Designing a minibinder against RecX

The target is the bacterial regulatory protein RecX: MAEIAELKKNALNWLSRRDYSEAQLSQKLRQKGALPEQLTEVIGWCKAQQYLDESRFLTMLVRNRARQGYGYNYLLQECRAQKISAEQLTQCINTLAIDWWALAMLAYQKKYADSPICDYKDKTKRMAFLQRRGFTGEQIKAVFIELTNQLNPTG

The starting binder is: MLTPKEMIKEIKEKLKPENIEIDEGPESDEAQQNKFMFKQLKKVGEEEREEMLEDLSDEELISFYEYLQ

The two are predicted to dock like this:
Amino acid sequence: MAEIAELKKNALNWLSRRDYSEAQLSQKLRQKGALPEQLTEVIGWCKAQQYLDESRFLTMLVRNRARQGYGYNYLLQECRAQKISAEQLTQCINTLAIDWWALAMLAYQKKYADSPICDYKDKTKRMAFLQRRGFTGEQIKAVFIELTNQLNPTG
Amino acid sequence: MLTPKEMIKEIKEKLKPENIEIDEGPESDEAQQNKFMFKQLKKVGEEEREEMLEDLSDEELISFYEYLQ
């Protein structure tokens, strides 16, 4: 059985190093022996002190995944695993100026560079890659339209 | 240093059903992402696992490989 004071000390130590989702912090506290009532108290205290802030966590998460070349659908699945709603994610994304279309093209270029598409099967494989990275169908289509334009400029 | 192909081979061994994920909260964003990847890989079959691992950048693959050590 862990004491509240020790649980608060652990939470502060972790939060001093990075932001966490509420679910992540709850998981770490449970592994230190926190009971449900203790979780409620420690989490509430961290929120009141502004040590725990899910909006700040989400902003960091979205920026990190965008930098890595992941799209919205990847973020959505990662958020679901942490019990963060699509509405929360969308609110965060709306405040950030992320060009998902540019990111989809960058992800393609990092993976394939200037490697020519060999056949339809290869094109389908490349589309599946972008889909697994979480880009939307419209974003994926835009990548291949742009690639075609680069090969056959208007003229 | 292991090649990406060698790392993928070792990762696939660690994804066998008898290996159980320890449910610990993450120490870093990198660790959280790797834990998420592990769970996603356990949900799918061998062919899809191979594709998902081949999708990783070299940096991501090294990170995930080290996470499993």

All structures and binding effects here are computed estimates, untested by experiment.

Might the D29F variant be expected to bind more poorly than the starting design, the first baseline? Yes, poorer binding is expected. In the binder's second helix, D29 hydrogen-bonds to target N64 and forms a salt bridge with R65. Phenylalanine instead rests against target F57, M60 and L61 and reaches R65 only through a backbone hydrogen bond. The added hydrophobic contact apparently cannot repay the lost polar pairing.

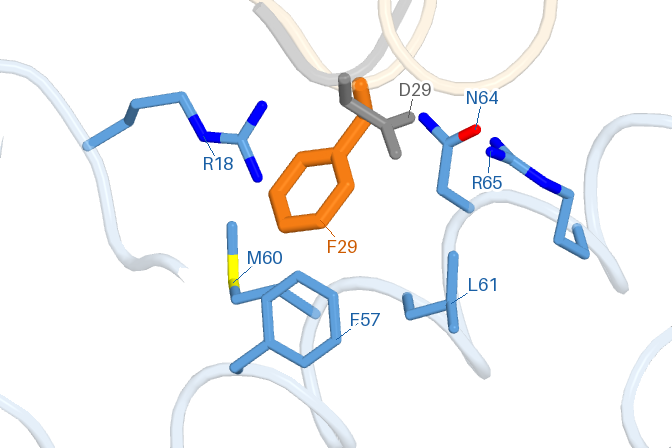
D29F near target M60, N64 and R65, with the old side chain gray, the new one orange and target residues blue. Dashes in these pictures mark polar contacts in a single prediction; a bond that most other predictions lack is treated as absent in the text.

Is it correct to say that D23N, E24R, E51R and E60P together outperform the baseline? No, the variant is predicted to underperform. Loop positions 23 and 24 loosen their hold on target Q27 and Q31, respectively. In the third helix, R51 cannot pair with target R132, and in the fourth, P60 gives up target Y70 and R133. Removing acids that face arginines plausibly hurts, though no single change can be blamed.

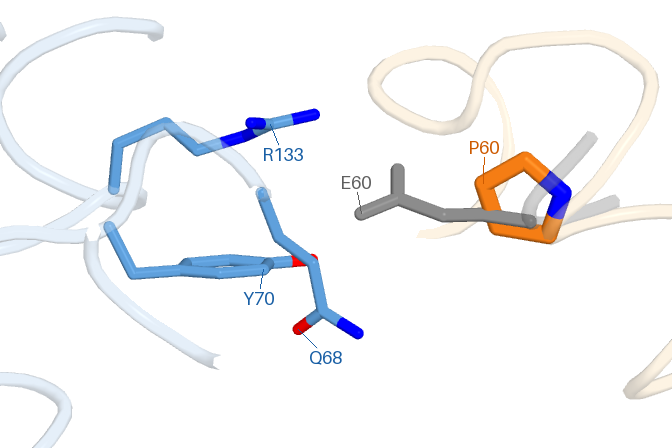
E60P beside target Q68, Y70 and R133.

Would you keep or drop the variant with E24D, G25K, D29N and E51F? Drop it; predicted binding suffers. Neither D24 nor K25 holds the target steadily. Neutral N29 trades target N64 and R65 for R18 and M60, while F51 lies against target R132 without a charge to match it. The lost salt bridges are a likely cost.

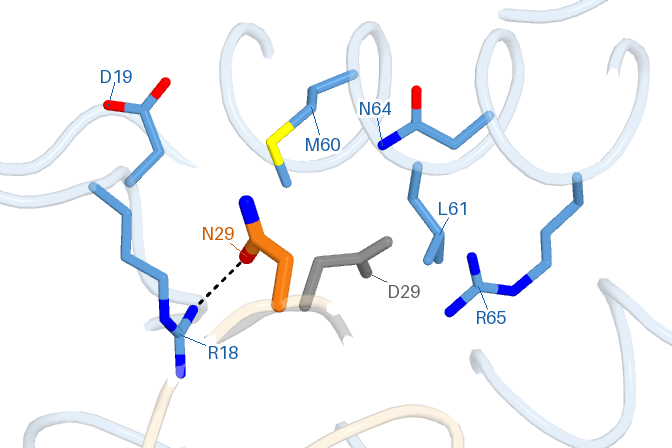
D29N among target R18, M60, N64 and R65.

Is the binder worse after D29R? Yes, it is predicted to bind worse. Arginine only grazes target M60 and N64, and the bonds to N64 and R65 disappear. A positive charge seems ill suited to a site beside target R65.

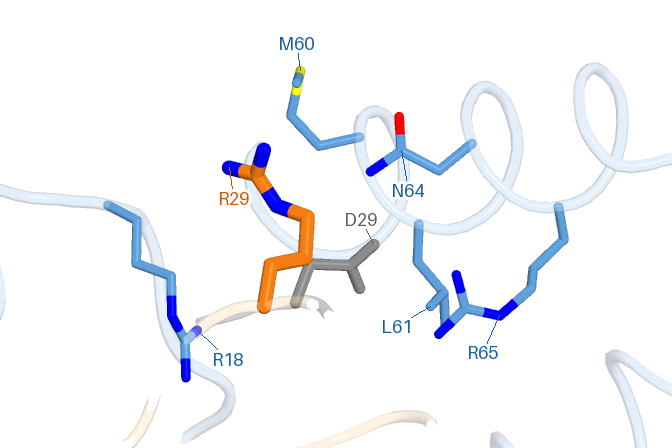
D29R near target M60, N64 and R65.

Might a variant with K5E, G25S, Q32S and E51D bind more poorly? No; it is expected to bind better, and it becomes the baseline. Loop residue S25 settles against target Q27 and K28, which glycine scarcely reached. In the second helix, S32 hydrogen-bonds to target Q24, replacing glutamine's contacts with R65 and E78. D51 keeps the salt bridge to target R132 and adds packing, while position 5, in the first helix, stays off the interface. A closer fit may explain the gain, but the credit belongs to the group.

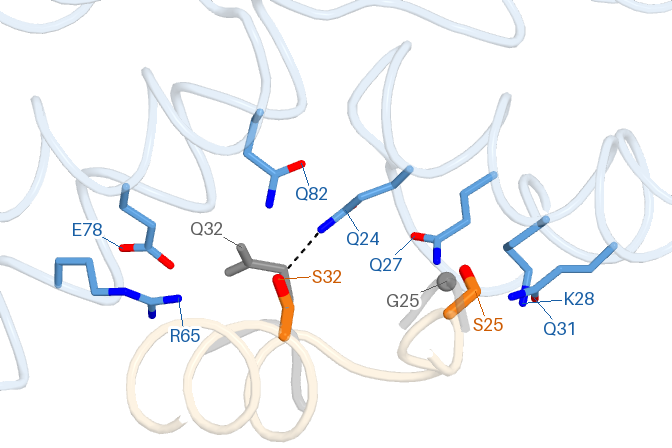
G25S and Q32S with target Q24, Q27, K28, R65 and E78.

Does combining P26K, D29A, Q33I and E60Q outperform this baseline? No, it is predicted to fall far short, and the model cannot place the binder reliably. Loop residue P26 had little contact to lose. The other changes remove the acids facing target R65 and R133, along with the second-helix amide that bonds to target Q68 and Y74. Those combined losses may be too much.

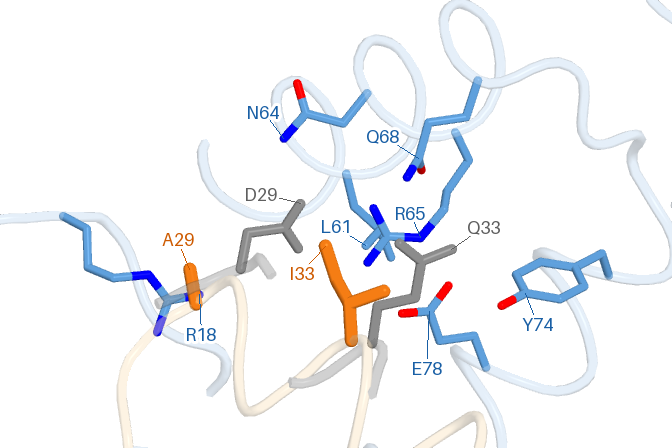
Q33I and D29A overlaid on the baseline's pose, near target N64, R65, Q68 and Y74.

Would you keep F36N or drop it? Drop it; modeled binding weakens. In the second helix, F36 nestles among target Y74, Q77, E78 and A81, whereas asparagine merely brushes E78. A small polar side chain probably leaves this surface uncovered.

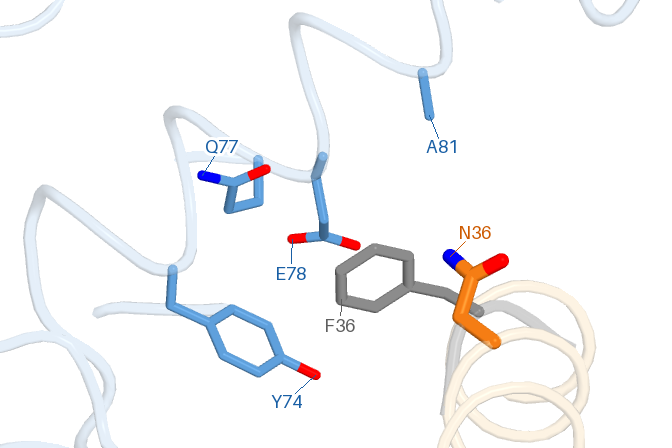
F36N facing target Y74, Q77, E78 and A81.

Is the binder worse after S25R, D29E, Q33Y and F36H? Yes, it is predicted to be far worse. E29 preserves aspartate's contacts, but R25 lets go of target Q27 and K28. Y33 exchanges hydrogen bonds to target Q68 and Y74 for one to Y70, and H36 hardly reaches Y74. The damage may well be spread over several sites.

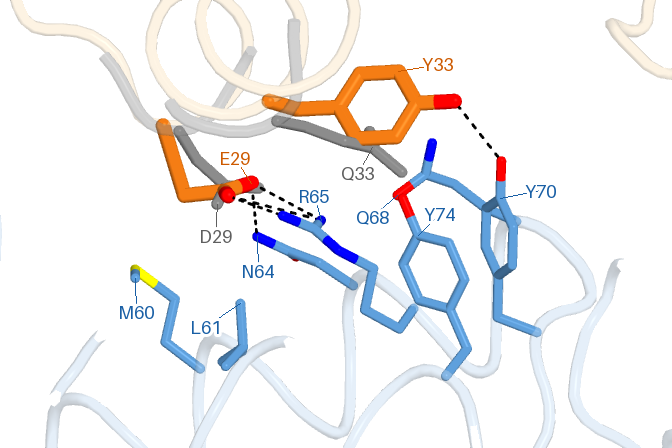
D29E and Q33Y near target N64, R65, Q68, Y70 and Y74.

Might Q33E alone be expected to weaken binding? Yes, far poorer binding is expected, with no dependable arrangement of the complex. Q33 lies along target R65 and hydrogen-bonds to Q68 and Y74. Glutamate has nearly the same shape, but cannot donate a hydrogen bond and brings a negative charge near target E78. Either difference could matter.

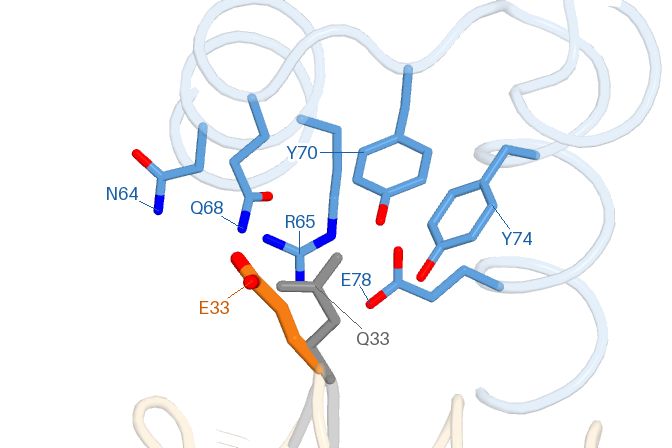
Q33E overlaid on the baseline's pose, near target R65, Q68, Y74 and E78.

Is it fair to say that K14N, D29E, S32D and D51E together beat the baseline? No, the prediction puts them behind. Position 14, in the first helix, has no lasting target contact either way. E29 retains its partners, and D32 keeps target Q24 while adding a salt bridge to R18. However, E51 loses its packing on target R132, and the binder's loop slips from Q27 and Q31. An extra salt bridge does not guarantee a gain.

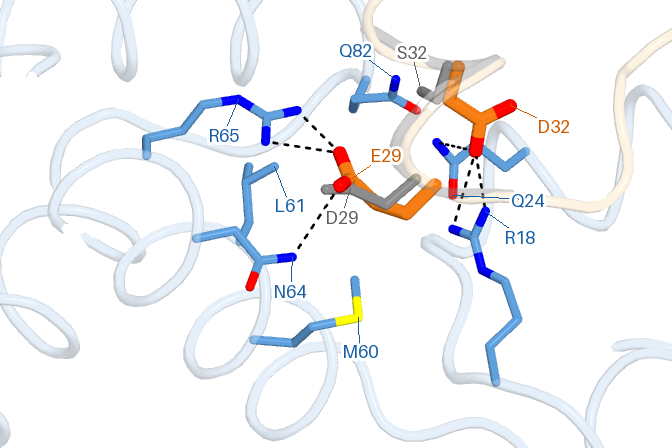
D29E and S32D with target R18, Q24, N64 and R65.

Would you keep F36M or drop it? Either way, predicted binding hardly shifts, so the baseline retains F36. Methionine still lies against target Y74 and E78, though it loses Q77 and A81. Its long, flexible, nonpolar side chain seems to cover enough of the ring's site.

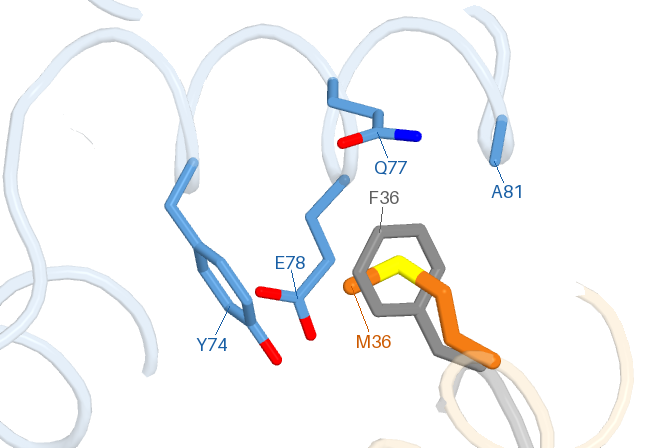
F36M facing target Y74, Q77, E78 and A81.

Is the binder worse after E54D? No, it is predicted to bind about the same, and the baseline stands. This third-helix position makes a backbone hydrogen bond with target K111 before and after, which probably explains why side-chain length matters little.

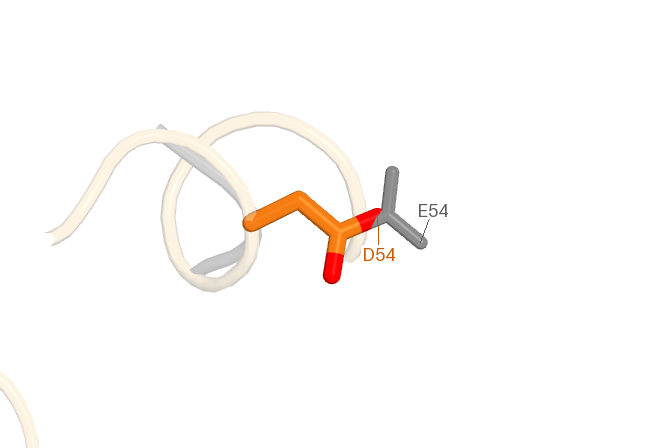
Close-up of the binder's E54D change.

Might F36I be expected to bind more poorly? Yes, much poorer binding is expected. Of phenylalanine's target partners, isoleucine keeps only E78. Hydrophobicity alone appears insufficient: this shorter, branched side chain misses target Y74, which phenylalanine and methionine both reach.

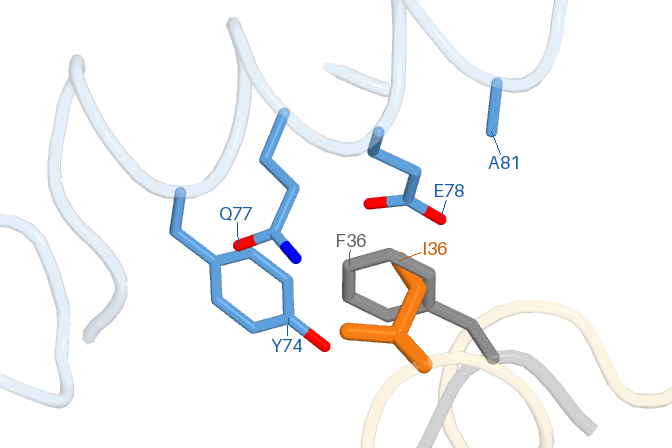
F36I facing target Y74, Q77, E78 and A81.

Do D23S, S25A, D55E and E60A together outperform the baseline? No, they are predicted to do far worse. S23 loses a backbone bond to target Q27, while A25 still lies against Q27 and K28. In the third helix, E55 keeps aspartate's contacts with target F129, R132 and R133. A60 abandons target Y70 and R133, making it a plausible cause, though it is not tested alone.

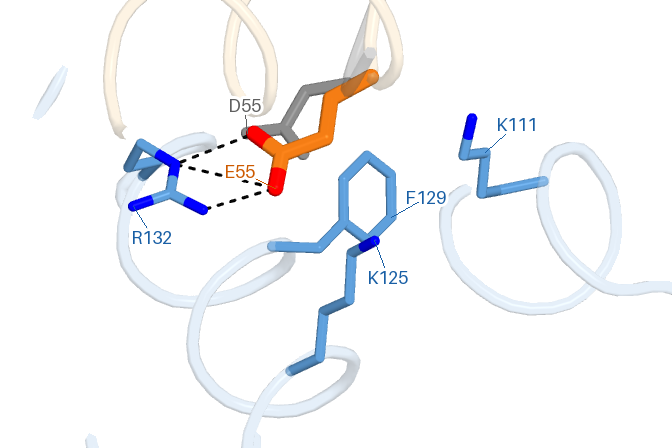
D55E near target K111, F129 and R132.

Would you keep or drop the variant with E27N, Q33I, D55L and S57Y? Drop it; predicted binding falls sharply, and its placement on the target is uncertain. Loop residue S57 only skimmed target R133. But the changes also remove the loop acid paired with target K28, the acid paired with R132 and the amide bonded to Q68 and Y74, any of which could contribute.

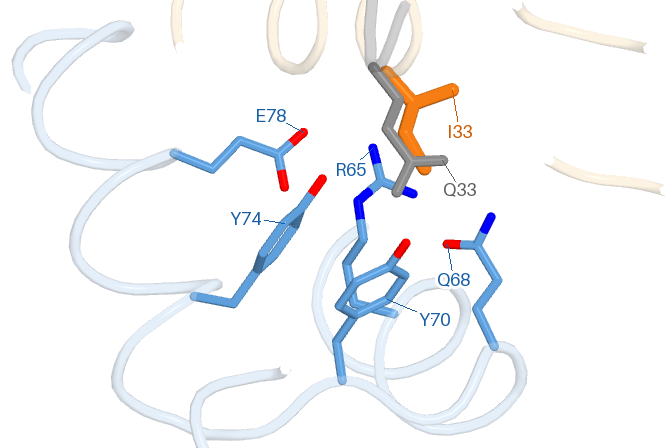
Q33I overlaid on the baseline's pose, near target R65, Q68 and Y74.

Is the binder worse after D55K? Yes, it is predicted to be far worse, and no trustworthy complex emerges. D55 rests on target F129, pairs with R132 and makes a backbone hydrogen bond with R133. Lysine reverses the charge and is probably repelled by these arginines.

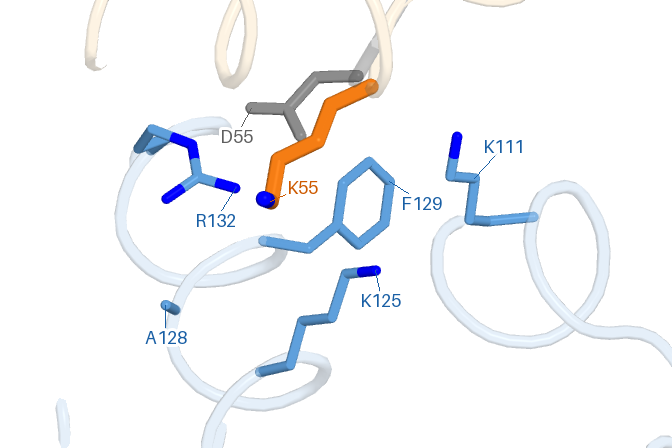
D55K overlaid on the baseline's pose, near target K111, F129 and R132.

Might D55Q be expected to bind more poorly? Yes, far poorer binding is expected. Glutamine still touches target F129, but the salt bridge to R132 becomes a hydrogen bond and the link to R133 vanishes. Charge seems important here, and the earlier variant containing D55E leaves open whether length is too.

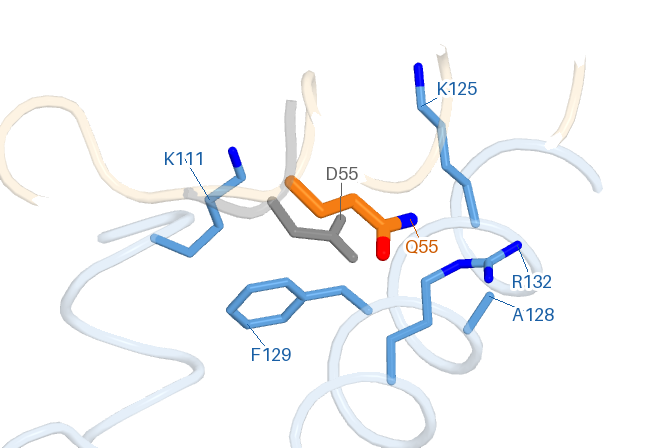
D55Q near target K111, F129 and R132.

Is it correct to say that K12M outperforms the baseline? Yes, it is predicted to bind better, and it is carried forward. Neither side chain at this first-helix position steadily touches the target, so direct contacts do not explain the gain. Elsewhere, binder S25 gains hydrogen bonds to target K28 and Q31, while binder D23 and K35 lose theirs. An indirect effect through the binder's fold is possible.

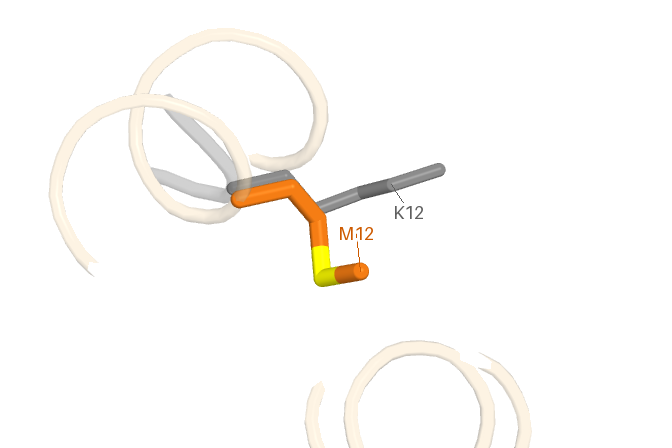
Close-up of the binder's K12M change.

The best design carries K5E, K12M, G25S, Q32S and E51D. It is predicted to bind far better than the start, with a confidently modeled interface.

Its sequence is: MLTPEEMIKEIMEKLKPENIEIDESPESDEASQNKFMFKQLKKVGEEEREDMLEDLSDEELISFYEYLQ

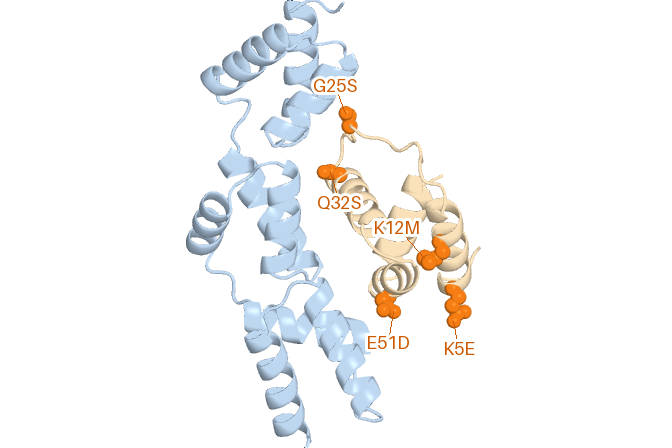
The final complex, with the target pale blue, the binder pale orange and side chains that differ from the start shown as orange spheres.

Against RecX, the predictions favor acids facing the target's arginines: binder D29 at R65, D55 at R132 and, on less direct evidence, E60 at R133 and Y70. They also favor a neutral glutamine at binder position 33, bonding to target Q68 and Y74, and phenylalanine or methionine at 36, long enough to cover target Y74 and E78. Small serines at binder 25 and 32 and aspartate at 51 are favored as part of a group, and binder E27 pairs with target K28. Methionine at binder 12 appears to help indirectly, while position 54 accepts either acid.

The predictions argue against neutralizing or reversing the charge at binder 29 or 55, putting an acid at 33, and using asparagine or isoleucine at 36. Around the target's arginines, added hydrophobic contact appears to be a poor substitute for a matched charge.